# Minibinder substitutions against a Rieske protein

The target is the Rieske (2Fe-2S) protein from Microvenator marinus.

Target sequence: MDVDSEHTFYKVCREEEIQENEGKLVHAGTKKLALFLVEGQYYCIQNFCPHAGGFLALGPVEGFIVRCPRHAWGFDMRSGACKTNPRYEANCYPVKTQDGEIWVGLPNSTDPL

Starting binder: GYSRRQANDAKERFMEIVMASPKLKKQFAKVLKKAKSDKEFRRLGRRMLKKNGLSTRYFEVAAEFFSKKDFAESFEYLASQ

Folding the sequences together gives this model.
């Protein structure tokens, strides 16, 4: 893992393990996340749909919107904004690539839950 | 206070704990049915966890951002498995 002043980065998969317009369930430490490749860029959001806990990594992708497979609620993977109900929001995580590997950053915390 | 990120993580952890226990699942269903307001929901939820010797932190953090209705929707869907 790679640590900076704001995030701890975890290697989550290789670039060849994910295809354009697909989601992939990945692990950063013990946290389950949804990784996406859209228009040549990587996005990462929480996997647990904040509505009812469906896996966002398994949902259909159209443009930058992923739909939860349980109720089809749409989340913008760039911002986490919920298209279906603006009171909801999915957590977003920074993504970087290095030497053919994809890394996802979790925020550093001094008060873990 | 707590961030939206912390609230999302806390709700996920709370629901995992509840859904993994048949006892807590039944008790939480009673909390949702009995509570008539968000304030009562928070009070009864804390009481349920304390009676089971569990930390109230995940629930309290999540309840700061999510209403009784939000918890009920998650619970009903997950429980219908």
């Amino acid at each position: 893992m790679d640590v900076d002043s704001e995030h701890t980065f975890y290697k989550v998969c290789r670039e060849e393990e994910i295809q354009e317009n697909e989601g992939k369930l990945v692990h950063a430490g013990t946290k389950k996340l949804a990784l996406f490749l859209v228009e040549g860029q990587y996005y990462c959001i929480q996997n647990f749909c904040p509505h009812a806990g469906g896996f966002l990594a398994l949902g259909p992708v159209e443009g930058f919107i992923v739909r939860c497979p349980r109720h089809a609620w749409g989340f913008d993977m760039r911002s986490g904004a919920c298209k279906t109900n603006p009171r909801y929001e999915a957590n977003c995580y920074p993504v970087k690539t290095q030497d053919g590997e994809i890394w996802v950053g979790l925020p550093n915390s001094t008060d873990p839950l | 206070g707590y961030s939206r990120r912390q609230a999302n993580d806390a709700k996920e952890r709370f629901m995992e704990i509840v859904m993994a226990s048949p006892k807590l699942k039944k008790q939480f269903a009673k909390v949702l049915k009995k509570a008539k307001s968000d304030k009562e929901f928070r009070r009864l939820g804390r009481r349920m966890l304390k009676k089971n010797g569990l930390s109230t932190r995940y629930f309290e953090v999540a309840a700061e951002f999510f209403s009784k209705k939000d918890f009920a929707e998650s619970f009903e869907y997950l429980a219908s498995q």

All structures and binding outcomes here are computed predictions, not laboratory measurements.

## 1. R5M and N8T

The binder's R5 contacts target N91, C92, Y93 and P107, while its N8, also in helix 1, hydrogen-bonds to target Q46, E89 and N91. What do R5M and N8T do to the strength of the complex?

Prediction: They weaken it. The mutant cannot be placed reliably on the target. Lost hydrogen bonds are a plausible cause, though neither substitution can be blamed alone. The starting design remains the incumbent.

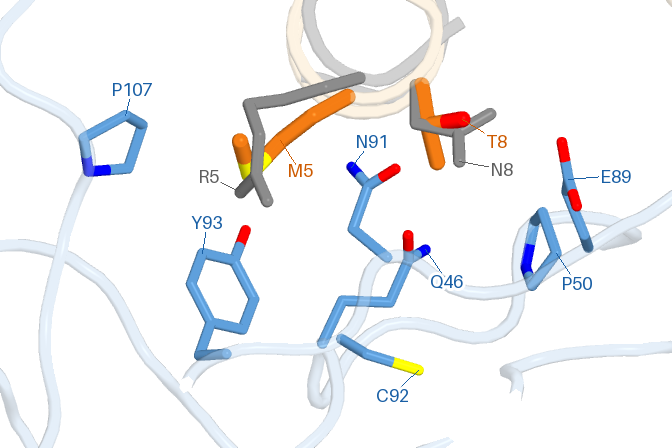
R5M and N8T near target Q46, N91 and Y93, with old side chains gray, new ones orange and target residues blue. In every panel, a dashed line is a polar contact in that particular model; the discussion ignores those that don't recur across predictions.

## 2. K11F and F66N

Binder K11, in helix 1, hydrogen-bonds to the backbone of target P50, and binder loop residue F66 rests on target Y88. Do K11F and F66N compromise binding?

Prediction: They don't; they strengthen it greatly. F11 lies against target F48, P50 and A52, while N66 takes over the bond to P50. The pair probably works by covering a nonpolar patch without leaving that backbone unpartnered. Both are carried forward.

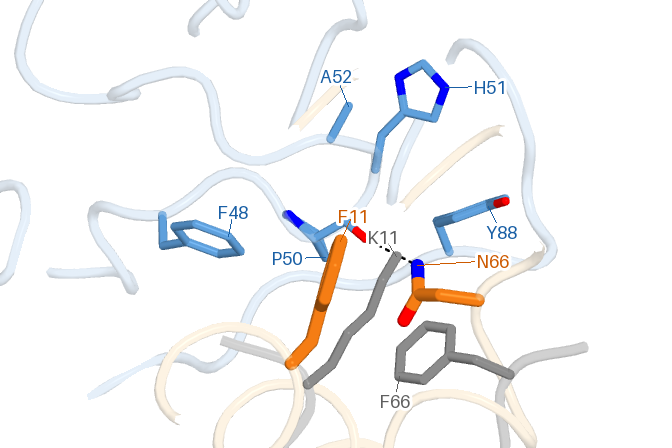
K11F and F66N beside target F48, P50, A52 and Y88.

## 3. E12L

In binder helix 1, E12 forms a salt bridge with target K31 and leans on target F48. How does E12L affect binding?

Prediction: It impairs binding severely, and no dependable arrangement of the complex emerges. Leucine could suit a phenyl ring but cannot pair with lysine, which suggests that the charge matters. The incumbent stays.

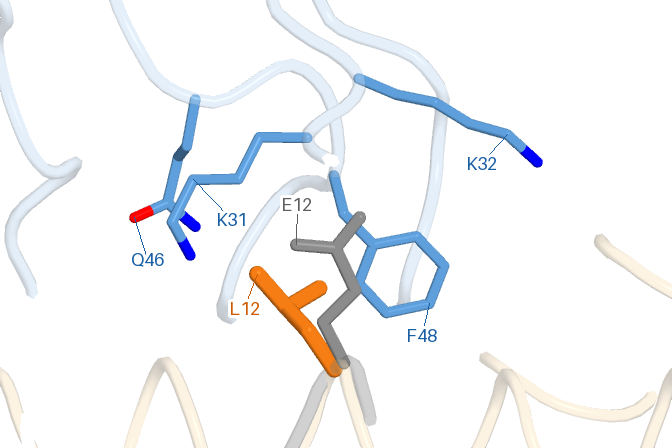
E12L near target K31 and F48.

## 4. F11N and Y58L

Binder F11 covers target F48, P50 and A52, and Y58 in binder helix 4 touches target L113. True or false: relative to the incumbent, would F11N with Y58L favor binding?

Prediction: False; the pair would disfavor it. Binder L58 still reaches target L113, but N11 retains only target F48, and binder N66 and E73 lose hydrogen bonds. Poorer coverage of the nonpolar patch is a likely cause, although the two effects are not separated. Neither is kept.

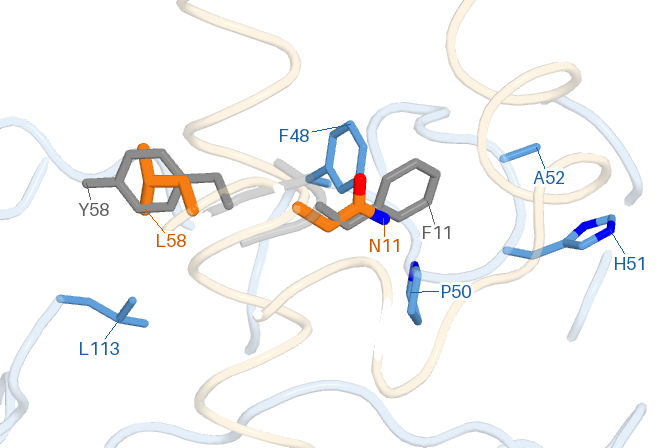
F11N and Y58L with target F48, P50, A52 and L113.

## 5. N8Q

Binder N8 hydrogen-bonds to target Q46, N91 and the E89 backbone. Is the N8Q mutant expected to bind more strongly?

Prediction: No, it appears to bind far more weakly, and its placement is uncertain. Glutamine carries the same amide one carbon farther out, so this polar site seems to demand an exact reach. N8 stays.

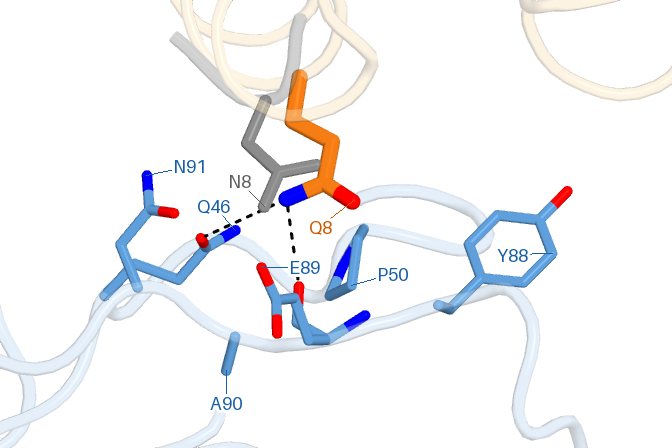
N8Q among target Q46, E89 and N91.

## 6. F65R

F65, in binder helix 4, has no consistent contact with the target. What does F65R do to the strength of the complex?

Prediction: It strengthens it. The R65 backbone hydrogen-bonds to target Y88, which loses its bond to binder D70, and binder R4 gains a salt bridge with target E89. Since the new residue bonds through its backbone, the benefit may come from a shift in seating. This mutant becomes the incumbent.

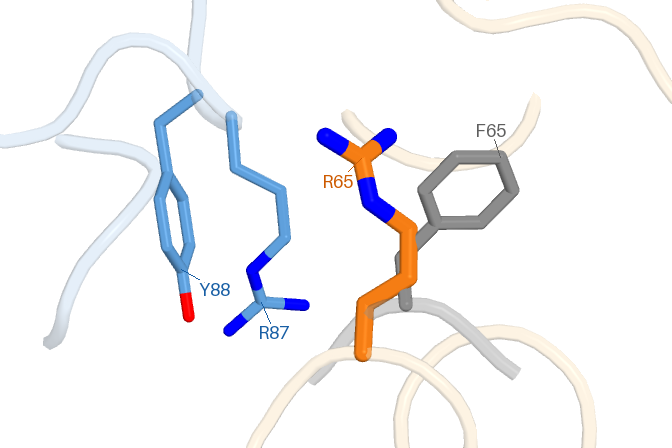
F65R beside target R87 and Y88.

## 7. F11Y

The incumbent's F11 sits against target F48 and A52. Does adding a hydroxyl through F11Y compromise binding?

Prediction: No, binding stays about the same. Y11 contacts target F48 and P50 and hydrogen-bonds to the H51 backbone. The aromatic ring probably does the useful work, with the new bond merely repaying the cost of taking a hydroxyl out of water. F11 is retained.

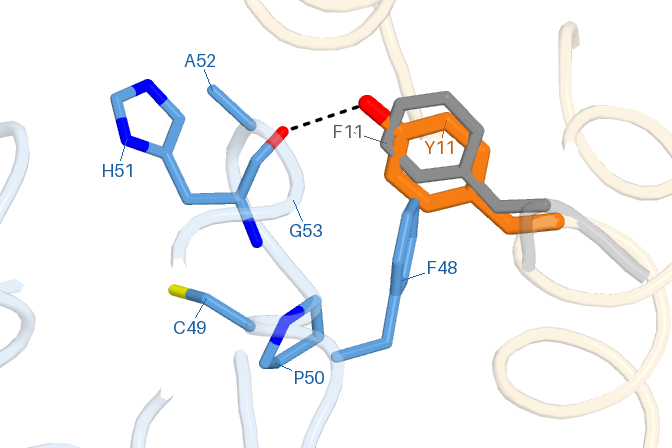
F11Y against target F48, P50, H51 and A52.

## 8. E12R

Binder E12 pairs with target K31 and touches target F48. What happens to binding when E12R reverses the charge?

Prediction: Binding is badly impaired, with no trustworthy model of the new contacts. Arginine would remove the salt bridge and face a like charge on target K31, again pointing to a need for an acid here. The incumbent stands.

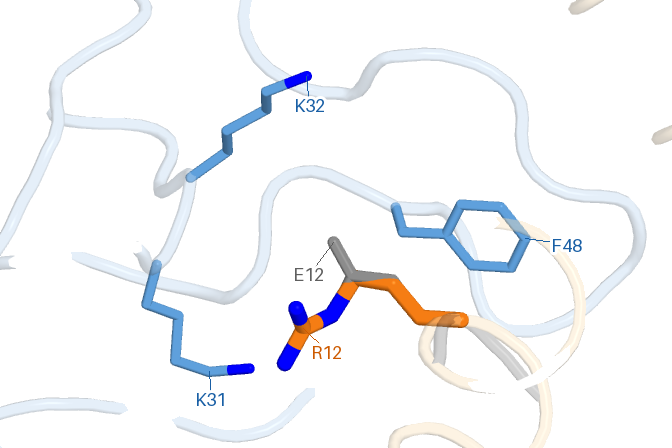
E12R laid onto the earlier design's pose, near target K31, K32 and F48.

## 9. R4K and E73D

R4 in binder helix 1 forms a salt bridge with target E89, and E73 in binder helix 5 hydrogen-bonds to target H71. True or false: would R4K with E73D favor binding over the incumbent?

Prediction: True, by a wide margin. K4 still touches target E89, without the salt bridge. D73 bonds to and rests against target H71 while its backbone bonds to target R70, and binder R65 now reaches the target's P50 backbone. The shorter acid may let helix 5 settle closer, but the credit cannot be divided. Both enter the incumbent.

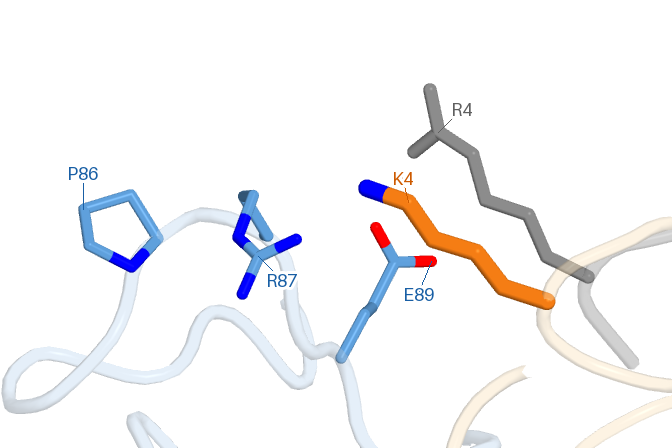
R4K near target P86, R87 and E89.

## 10. N8V and D73Q

Binder N8 bonds to target Q46, E89 and N91, and binder D73 to target R70 and H71. Is the mutant with N8V and D73Q predicted to bind more strongly?

Prediction: No, it appears to bind much more weakly. V8 touches target E89 and N91 without hydrogen bonds, and Q73 only grazes target H51, A52 and H71. Losing polar anchors on two helices probably explains the drop. Both are discarded.

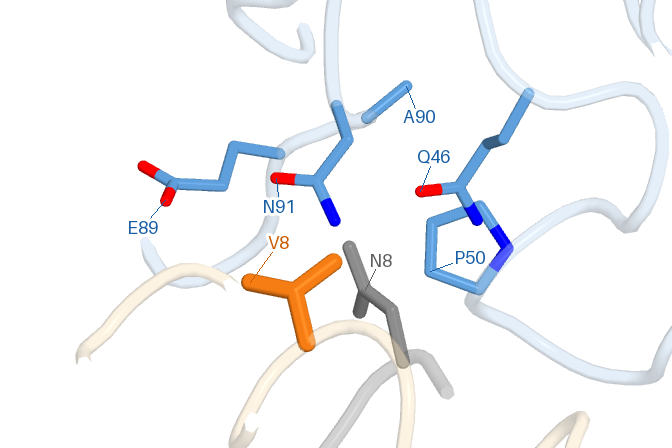
N8V among target Q46, E89 and N91.

## 11. F59I

F59, in binder helix 4, makes no lasting contact with the target. What does F59I do to the strength of the complex?

Prediction: It weakens it sharply. I59 does not engage the target either, yet binder Q6 and V61 lose target L113, and binder R65 loses its bond to target P50. Direct contacts cannot explain this; the ring may support the binder's own fold. F59 stays.

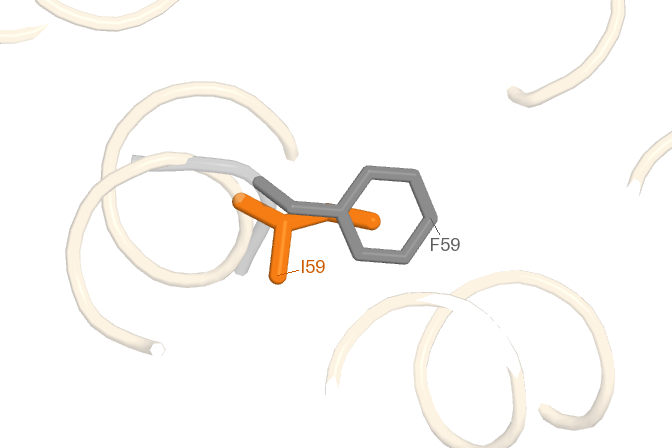
F59I, with no target residue close enough to be drawn.

## 12. Y77L

Y77, in binder helix 5, lies across target G54, F55 and R70. Does Y77L compromise binding?

Prediction: Yes, binding is compromised. L77 holds only target R70, and the backbone bond between binder S74 and target A52 disappears. Leucine seems too small to span the surface that a flat ring covers. The incumbent is unchanged.

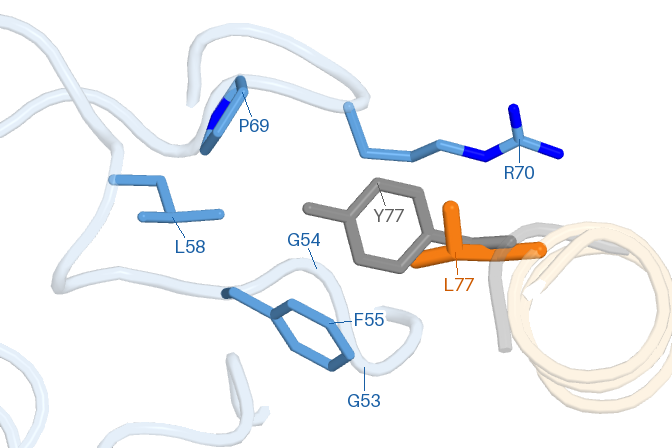
Y77L beside target G54, F55 and R70.

## 13. E12D and R57H

Binder E12 contacts target K31 and F48, while R57 in binder helix 4 touches target L113. How do E12D and R57H affect binding?

Prediction: They impair it greatly, leaving the binder's position unresolved. Aspartate keeps the charge but may be too short to reach target K31, though R57H could also contribute. Neither is carried forward.

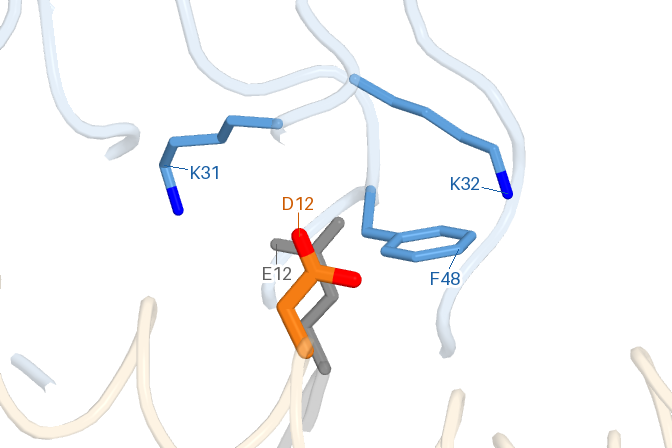
E12D near target K31, K32 and F48.

## 14. R5Y

The incumbent's R5 rests on target N91 and hydrogen-bonds to the target's C92 backbone. True or false: would R5Y favor binding?

Prediction: False; it would disfavor binding. Y5 touches and bonds to target N91 and Y93, but the C92 bond is gone, binder N8 loses target Q46, and binder Q6 loses target D111. The ring may gain its contacts by nudging helix 1 out of position. R5 stays.

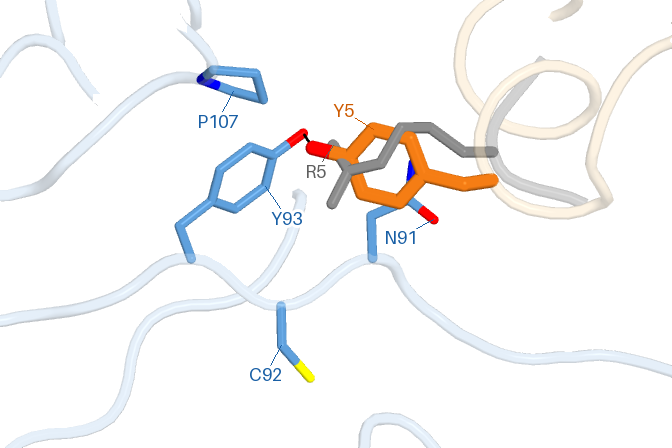
R5Y beside target N91, C92 and Y93.

## 15. F11I

Binder F11 spans target F48, P50 and A52. Is the F11I mutant, still nonpolar at this position, expected to bind more strongly?

Prediction: No, it appears to bind more weakly. I11 reaches target F48 and P50 but not A52, the bonds of binder N8 rearrange, and binder R65 loses target P50. The patch seems to need an aromatic ring's breadth as well as hydrophobicity. The incumbent keeps F11.

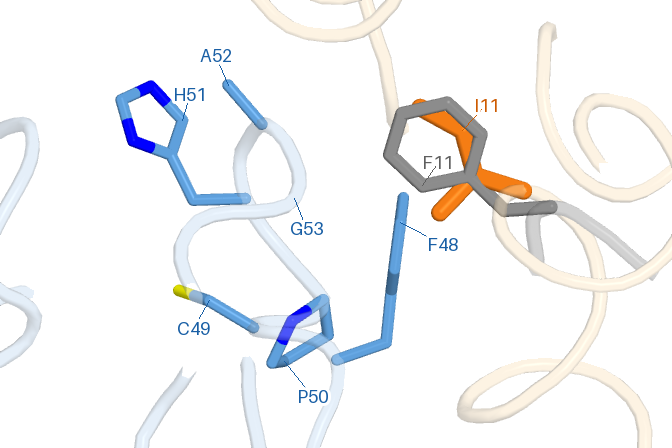
F11I against target F48, P50 and A52.

## 16. S74A

S74, in binder helix 5, touches target A52, and their backbones share a hydrogen bond. What does S74A do to the strength of the complex?

Prediction: It strengthens it. A74 makes the same contacts, so these do not explain the gain. Alanine may stabilize the helix or avoid burying a hydroxyl. S74A joins the incumbent.

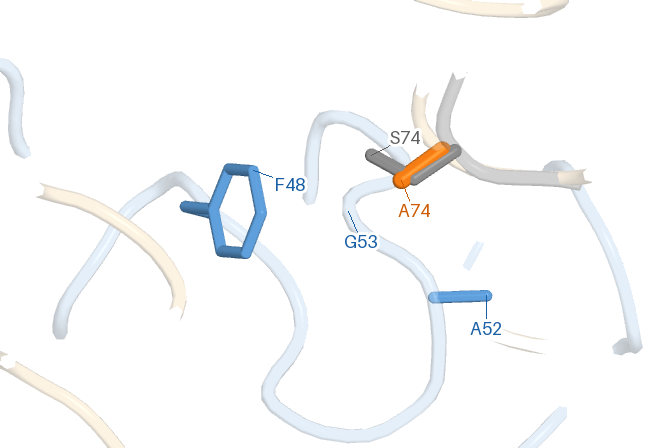
S74A near target F48, A52 and G53.

## 17. Q6E and R65F

Q6 in binder helix 1 contacts target D111, P112 and L113, while binder R65 bonds to the target's P50 backbone and leans on its Y88. Do Q6E and R65F compromise binding?

Prediction: Yes, severely. E6 only brushes target P112, and F65 contacts target R87 and Y88 without the P50 bond. Repulsion between E6 and target D111 may add to the cost of undoing the earlier gain from F65R. Both are dropped.

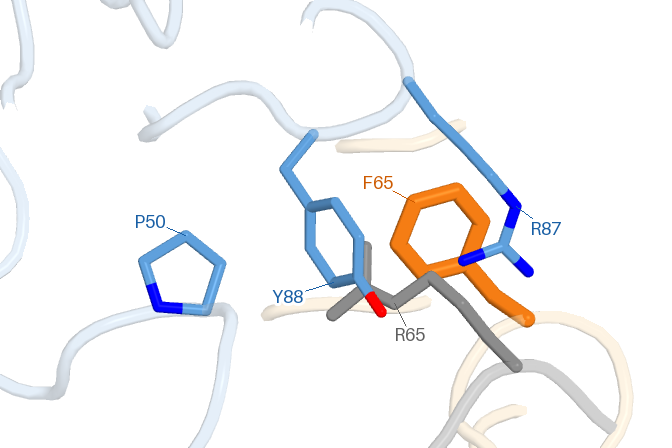
R65F with target P50, R87 and Y88.

## 18. Q81L

Q81, at the binder's C-terminus, touches target F55. What does Q81L do to binding?

Prediction: It leaves binding essentially unchanged. L81 also touches target F55, and a chain end may be too mobile to profit from a more hydrophobic side chain. The incumbent keeps Q81.

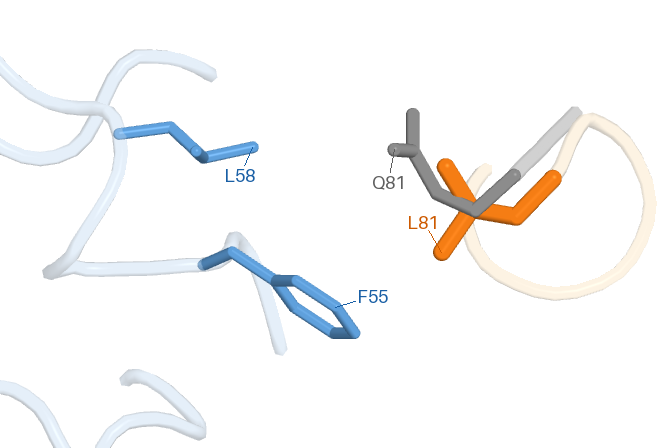
Q81L beside target F55 and L58.

## What does this target want from a binder?

The best design is mutant 16, carrying R4K, K11F, F65R, F66N, E73D and S74A. It is predicted to bind far better than the start, with a confidently modelled interface.

Final binder: GYSKRQANDAFERFMEIVMASPKLKKQFAKVLKKAKSDKEFRRLGRRMLKKNGLSTRYFEVAAERNSKKDFADAFEYLASQ

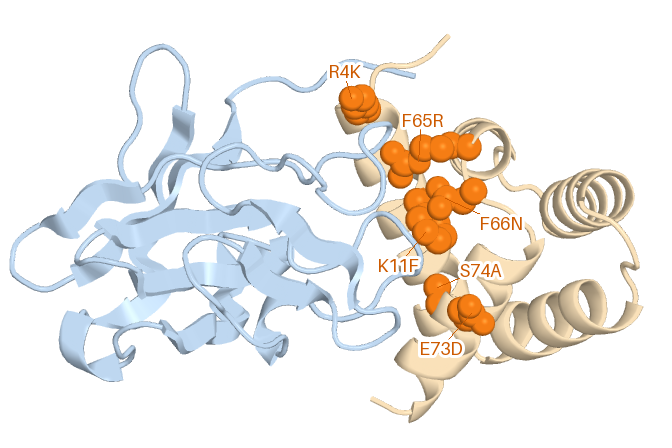
The final complex, with the target pale blue, the binder pale orange and side chains that differ from the start as orange spheres.

In binder helix 1, the predictions favor an aromatic ring between two closely fitted polar residues. Asparagine at 8 bonds to target Q46, E89 and N91, phenylalanine or tyrosine at 11 covers the patch around target F48 and P50, and glutamate at 12 pairs with target K31. Arginine fares best at 5, beside target N91.

Farther along the binder, they favor phenylalanine at 59, probably for the fold, arginine at 65 near target P50 and Y88, alanine at 74 against target A52, and tyrosine at 77 across target G54, F55 and R70. Binder K4, N66 and D73 belong to the favored design, as does Q6, but the evidence for each comes only from paired substitutions.

The predictions argue against resizing binder N8, removing the acid at 12, or trading the rings at 11, 59 and 77 for smaller side chains. Even substitutions that look conservative, such as N8Q and F59I, can carry a large predicted cost.